# Reading a nanobody interface on aspartate decarboxylase

The target is aspartate decarboxylase from Fluviicola: MINLLKSKIQELVVSESSLDYPGSISLPIELIRMANLTEFEQVFVNNKTSGARISTYVVLSKQNGFVSLNGAASHHFKKGDIIHVLSYRMVDEAEAPRFRPTLVRANDKNEVIEAIPYFI

The starting binder is a nanobody: QVKLQQSGGGLVQPGGSLRLSCAASESISSFRTMGWYRQAPGNQRELVATIFNDGFTYYADSVKGRFTISRDNAKNTVYLQMNNLEPGDTAVYYCNLFGYIDDLVQVSYWGQGTQVTVSS

The two are predicted to dock like this:
């Protein structure tokens, strides 16, 4: 078994960063569904603006286009930062050559504009 | 290999309606998503509407309330009903089927494209 990139959401814009909110990263349902993620799934969040990288988990945002970093995660992110969200999966080494991640690209309003079917 | 045949485009006046069809050569019921993208000259391809095999739907904000995605699994066809068309809806529209084989391998099929032109 090896750990492979399962999903990547590219170019999200942080809508809010708040220490006082529960959860870790809030994502709208359409991003979760299109990126093949599940609520509470472990993700890495790469801050393209600052270079920071954290591990956290997904919670559902109830507001379209609204992406927030909450709790302790908020120390590494500010409103307007550009981020990537990555999820990994254990895959049998024999199946690894057949495996392809789901790649989702968003616009500056965090709307899904493309789900790219291949990587590499 | 699934082949997708699109129909239903053309020239329409502002405020008019069109219905796009996308007929698959094989069953569509096993695909995770069926969707419509559009691309205007000089722009990136953008997602317009998606329907999941469990019935969840997503619409871009620019078309919400005006466009309706639907499917007929018995006819292996996905539809886009476009009402109250605006000049900004002018583009080539592409249908897409997306899914996984064995929960591992992505498969994605695209229709040939159909031109929609909205002008007076």

The site includes the target's helical stretch from I29 to M34, a region from R89 to R105, and a loop and strand from E111 to P117. The binder meets these mainly with CDR1 and CDR2, with CDR3, and with its framework, respectively. Numbering runs sequentially along each chain, without an antibody scheme. Every structure and binding effect here is computed, and none is measured.

## F to S at position 52, Y to N at 58, Y to H at 100, I to L at 101

Q: In CDR2, F52 rests on target R33 and M34, and Y58 on E30. In CDR3, Y100 hydrogen-bonds to target T102, while I101 has no steady partner. Do these mutations improve binding?

A: No, predicted binding is far worse, with no reliable placement of the binder. Stripping the ring from the helix at 52 may contribute, but no mutation is isolated.

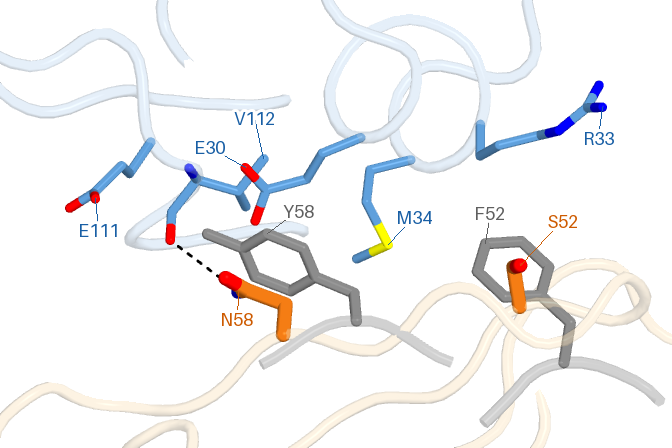
Positions 52 (F to S) and 58 (Y to N) near target E30, R33 and M34, with old side chains gray, new ones orange and target residues blue. Here and below, any dashes link polar atoms that lie close in one sampled model; the description keeps to bonds found in a majority of the models.

## Y to W at position 58, F to G at 98

Q: Y58 touches target E30, and CDR3's F98 lies against target P117. Where does this candidate land relative to the best design so far?

A: On par in the prediction, so the start stays. W58 reaches target M34 and V112 as well, while G98 loses contact. The larger ring may offset that loss.

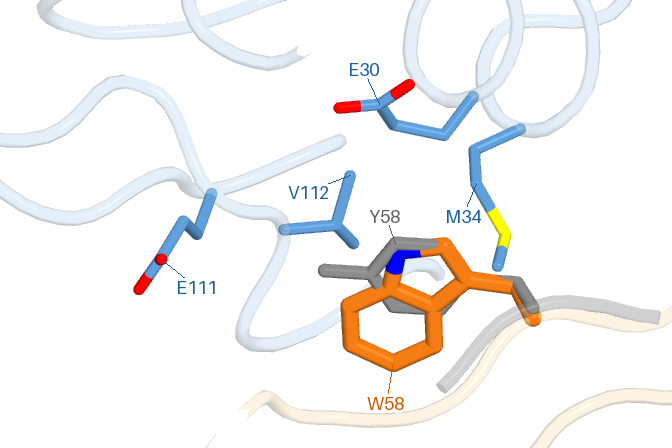
Y to W at position 58, beside target E30, M34 and V112.

## D to G at position 54, F to T at 98, I to V at 101, S to N at 108

Q: CDR2's D54 forms a salt bridge with target R33. F98 contacts target P117, CDR3's S108 grazes it, and I101 is unengaged. Is binding better afterward, or not?

A: It is predicted to be far worse, and no dependable complex emerges. Glycine cannot pair with arginine's charge, which is one possible cause.

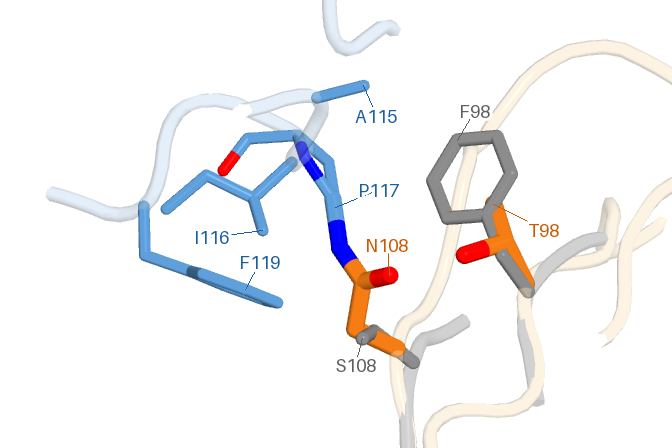
Positions 98 (F to T) and 108 (S to N), near target A115, I116 and P117.

## T to R at position 50, Y to K at 58

Q: CDR2's T50 sits against target M34, and Y58 against E30. Does this pair strengthen or weaken the complex?

A: It greatly weakens the modelled complex, leaving the binder's position uncertain. A long, charged arginine may fit poorly against methionine, and lysine's proximity to target E30 brings no apparent rescue.

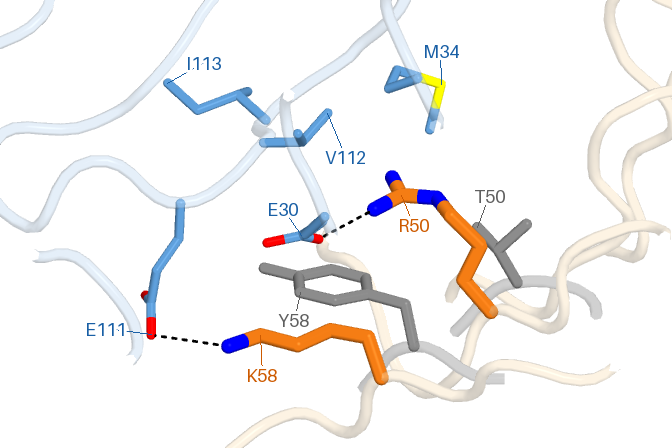
Positions 50 (T to R) and 58 (Y to K), near target E30 and M34.

## D to Q at position 54, Y to L at 58

Q: D54 pairs with target R33, and Y58 leans on E30. Does binding survive these mutations intact?

A: No, predicted binding falls sharply, with no trustworthy arrangement. Glutamine is polar but uncharged, so losing the salt bridge is again a suspect.

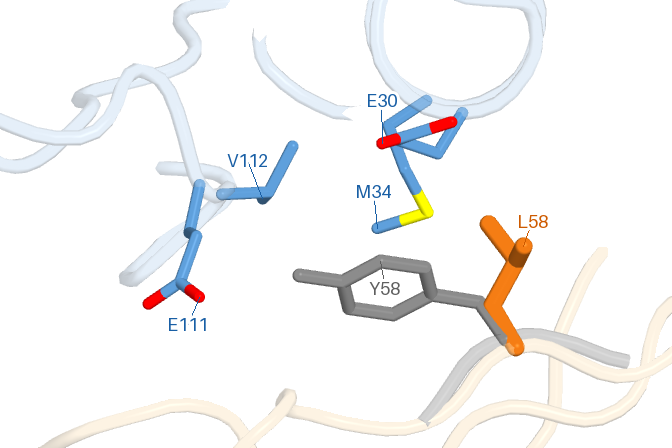
Y to L at position 58, overlaid on the earlier design's pose near target E30, M34 and V112.

## Y to K at position 58, Y to Q at 100

Q: Y58 contacts target E30, and Y100 hydrogen-bonds to target T102. How would binding shift with both replaced?

A: It would likely weaken greatly. The binder finds no convincing placement, so contacts cannot explain why. Both candidates carrying K58 fare badly, though it never comes alone.

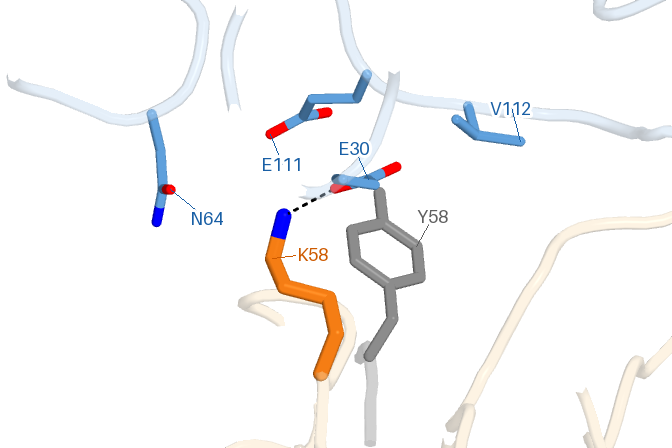
Y to K at position 58, near target E30, E111 and V112.

## F to L at position 98, L to I at 104

Q: F98 rests on target P117, and CDR3's L104 on target V91, E95 and F99. Do these mutations make the binder bind better?

A: Yes, predicted binding rises greatly, and this becomes the best design so far. L98 touches target A115 as well as P117, and I104 trades target V91 for R98. Binder R32 gains a hydrogen bond to the target M34 backbone, while Y100 loses its bond to target T102. Both replacements stay hydrophobic, so better shape matching is plausible, with the credit shared.

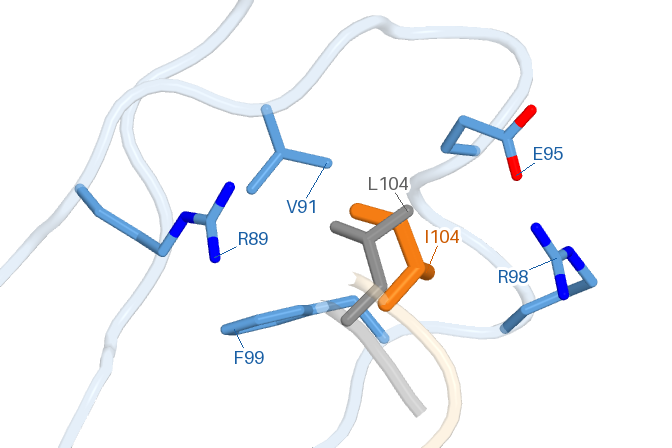
L to I at position 104, among target V91, E95, R98 and F99.

## I to P at position 104, Q to P at 106

Q: I104 nestles against target E95, R98 and F99. CDR3's Q106 hydrogen-bonds to target T102 and the R100 and P101 backbone, and touches P117. Where does this candidate rank against the best design so far?

A: Below it in predicted binding. P104 only brushes the target, P106 merely rests on target R100, and binder D102 loses its salt bridge to target R98. Proline cannot donate hydrogen bonds and may distort this stretch.

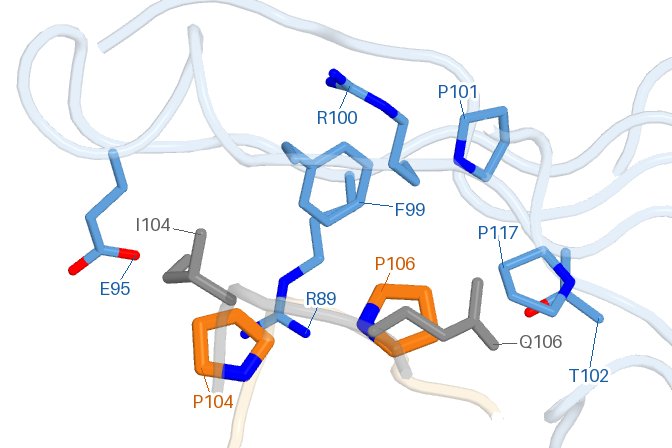
Positions 104 (I to P) and 106 (Q to P), near target E95, F99, R100 and T102.

## Y to S at position 58, I to P at 101, V to T at 105, S to A at 108

Q: Y58 now contacts target E30, M34 and V112, hydrogen-bonding to V112's backbone. I101 has no steady partner, V105 touches target R98, and S108 touches P117. Is binding better after these mutations, or not?

A: Better, in the prediction, and all four carry forward. S58 keeps only target E30, so a ring is not required there. T105 hydrogen-bonds to target R98, A108 stays on P117, and P101 remains unengaged. Binder L98 also reaches target I116. The new bond or a stiffer CDR3 may help.

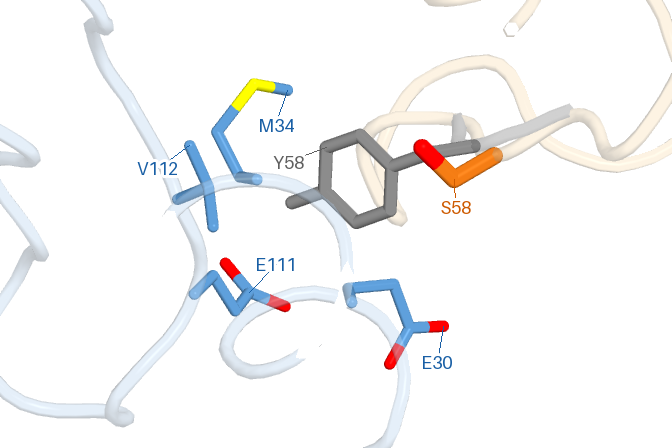
Y to S at position 58, beside target E30, M34 and V112.

## R to N at position 32, I to D at 104

Q: CDR1's R32 hydrogen-bonds to the target R33 backbone and lies against N36. I104 contacts target E95, R98 and F99. Does this pair strengthen or weaken the complex?

A: The prediction is much weaker, with no settled pose. Asparagine may lack arginine's reach, and aspartate puts charge on a surface that seems to prefer hydrophobic packing.

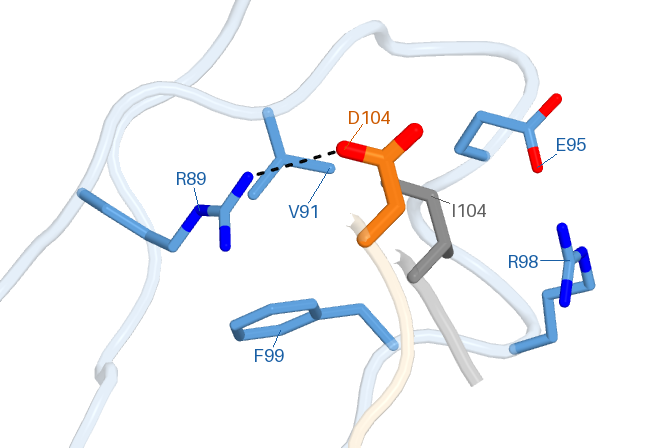
I to D at position 104, near target E95, R98 and F99.

## R to Y at position 32, D to E at 54, D to T at 102, T to I at 105

Q: R32 meets target R33 and N36, and D54 pairs with R33. D102 and T105 hold target R98 by a salt bridge and a hydrogen bond. Does binding come through intact?

A: No, it is predicted to weaken severely, without a reliable placement. Neither replacement facing target R98 can reproduce its predecessor's chemistry well, a possible cause. E54 keeps its charge but cannot be judged separately.

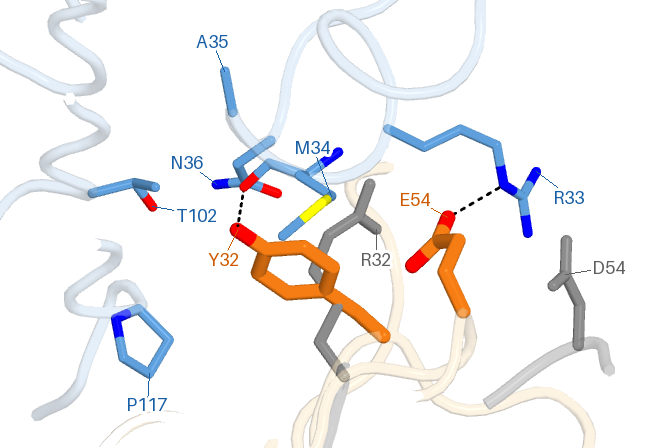
Positions 32 (R to Y) and 54 (D to E), near target R33, M34 and N36.

## F to Y at position 56, Q to D at 106

Q: CDR2's F56 covers target I29 and R33. Q106 hydrogen-bonds to target T102 and touches P117. How would binding shift with these mutations?

A: It would probably drop steeply. Y56 gains a hydrogen bond to target E30 but leaves I29, and D106 loses steady contact. Binder R32 also releases target R33 and N36, bonding to T102 instead. The new bonds seem not to repay the lost packing.

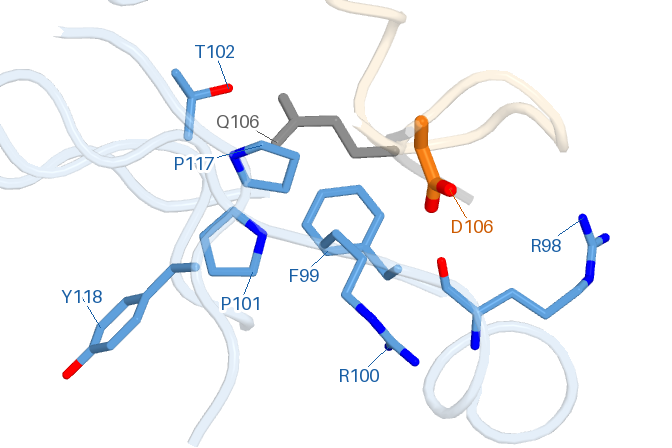
Q to D at position 106, near target R100, T102 and P117.

## F to Y at position 52, D to L at 103

Q: F52 lies on target R33 and M34. CDR3's D103 holds target R89 by a salt bridge and a backbone hydrogen bond. Do these mutations improve binding?

A: No, computed binding is worse. Y52 keeps the same partners, and L103 keeps the backbone bond but loses the salt bridge. That missing charge is the likelier cause, though the added hydroxyl could matter.

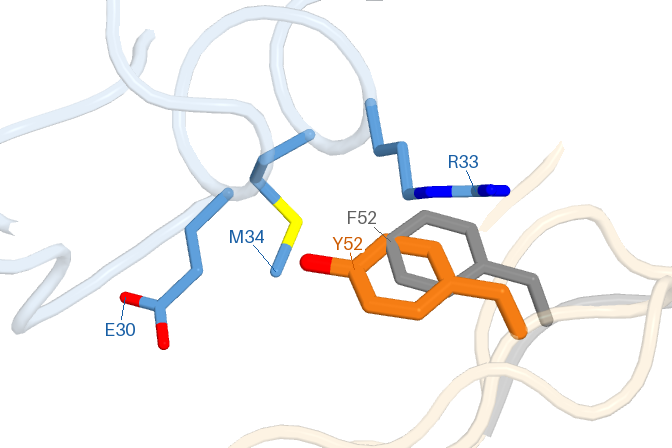
F to Y at position 52, against target E30, R33 and M34.

## R to H at position 32, F to L at 52, L to Q at 98, I to E at 104

Q: R32 engages target R33 and N36, and F52 covers R33 and M34. L98 spans target A115 to P117, and I104 meets E95, R98 and F99. Where does this candidate land beside the best design so far?

A: Far below it, by prediction. H32 only grazes target N36, L52 loses M34, and E104 brings negative charge beside E95. Q98 gains a bond to the target A115 backbone, but repulsion and thinner packing probably outweigh it.

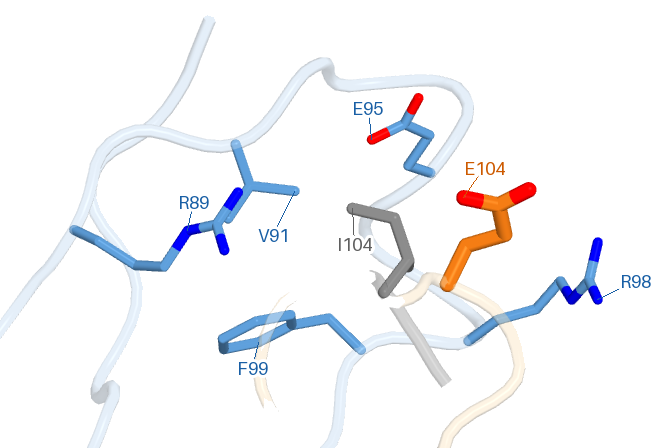
I to E at position 104, near target E95, R98 and F99.

## Y to G at position 100, T to E at 105

Q: Y100 now touches target F99 and hydrogen-bonds to the R100 backbone. T105 hydrogen-bonds to target R98. Is binding better after this pair, or not?

A: Better, the prediction says, and both carry forward. G100 has no steady contact and E105 only skims target R98, so direct contacts do not explain it. However, binder I104 gains a backbone-to-backbone bond with target R100, and R32 bonds to target T102. Glycine may let the loop settle differently.

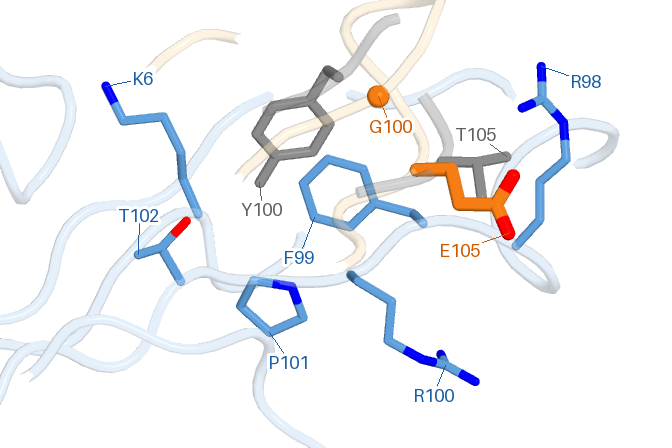
Positions 100 (Y to G) and 105 (T to E), near target R98, F99 and R100.

## D to Q at position 54, L to N at 98

Q: D54 pairs with target R33, and L98 spans target A115 to P117. Do these mutations strengthen or weaken the complex?

A: They weaken it greatly in the model. Q54 loses the salt bridge, N98 leaves target A115, and framework Q44 releases target R105. Lost charge pairing and a polar group on a hydrophobic patch may both count.

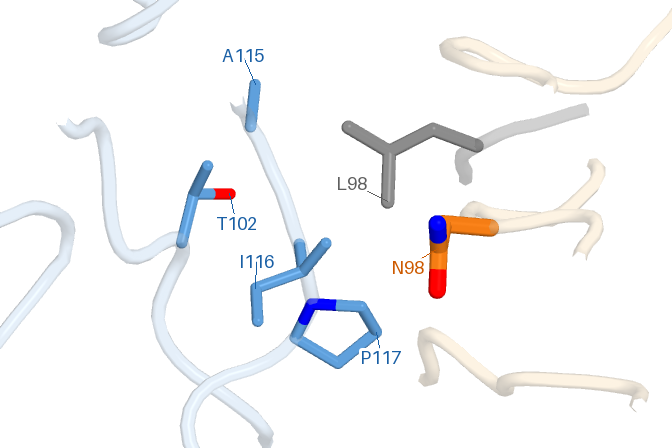
L to N at position 98, near target A115, I116 and P117.

## L to G at position 98, I to P at 104

Q: L98 covers target A115 to P117. I104 contacts target E95, R98 and F99 and bonds to R100 through its backbone. Does binding survive intact?

A: No, predicted binding is far weaker. Neither replacement holds the target, and the binder shifts. Glycine offers no side chain and proline no backbone NH, probably freeing both anchors.

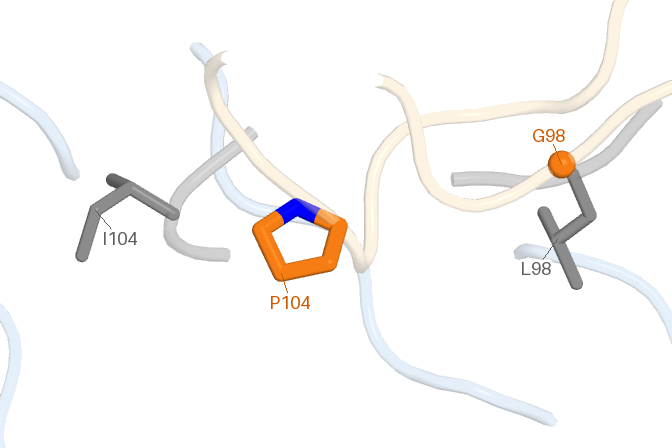
Positions 98 (L to G) and 104 (I to P), with the old binder overlaid on the new pose.

## R to K at position 32, F to Y at 52, S to D at 58, I to R at 104

Q: R32 hydrogen-bonds to target T102 and the R33 and M34 backbone. F52 covers target R33 and M34, S58 touches E30, and I104 meets E95, R98 and F99. How would binding shift?

A: It would likely weaken greatly, and no credible pose appears. Lysine lacks arginine's spread of hydrogen-bond donors, while D58 and R104 could face like charges at target E30 and R98.

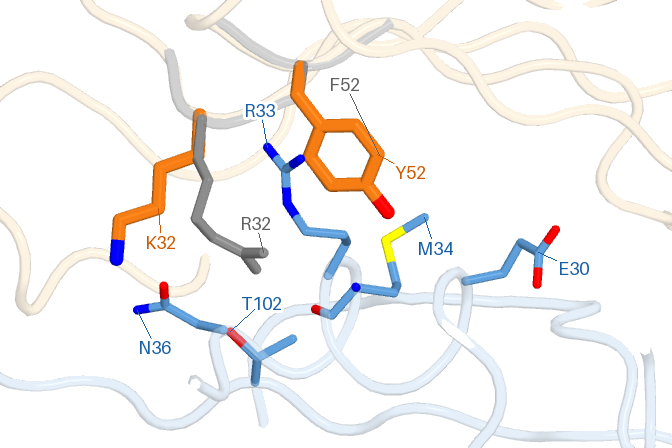
Positions 32 (R to K) and 52 (F to Y), overlaid on the earlier design's pose near target R33, M34 and N36.

## What this target wants from a binder

The best design overall is the candidate that introduces G100 and E105, also carrying S58, L98, P101, I104 and A108. Its predicted binding is far better than the start's, with a confidently modelled interface.

Its sequence: QVKLQQSGGGLVQPGGSLRLSCAASESISSFRTMGWYRQAPGNQRELVATIFNDGFTSYADSVKGRFTISRDNAKNTVYLQMNNLEPGDTAVYYCNLLGGPDDIEQVAYWGQGTQVTVSS

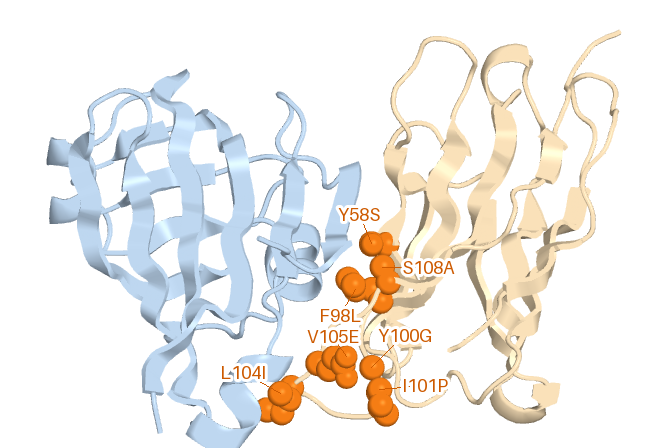
The final complex, with the target pale blue, the binder pale orange and side chains differing from the start as orange spheres.

Mutations always come in groups here, so single-position lessons are inferences. The predictions favor aliphatic anchors in CDR3: L98 on target A115 to P117, and I104 against target E95, R98 and F99. They favor aspartates at binder positions 54, 102 and 103, facing target R33, R98 and R89. Along the target's helix, they favor R32 for hydrogen bonds, and T50, F52 and F56 for packing. Binder Q106 stays against target R100 and P117, while the untested framework residues Y37, Q44 and L47 hold target A115, R105 and I113.

Small residues can serve at binder positions 58, 100 and 108. The predictions argue against charge or proline at 104, polar side chains at 98, replacing R32 or Q106, and giving up the salt bridges.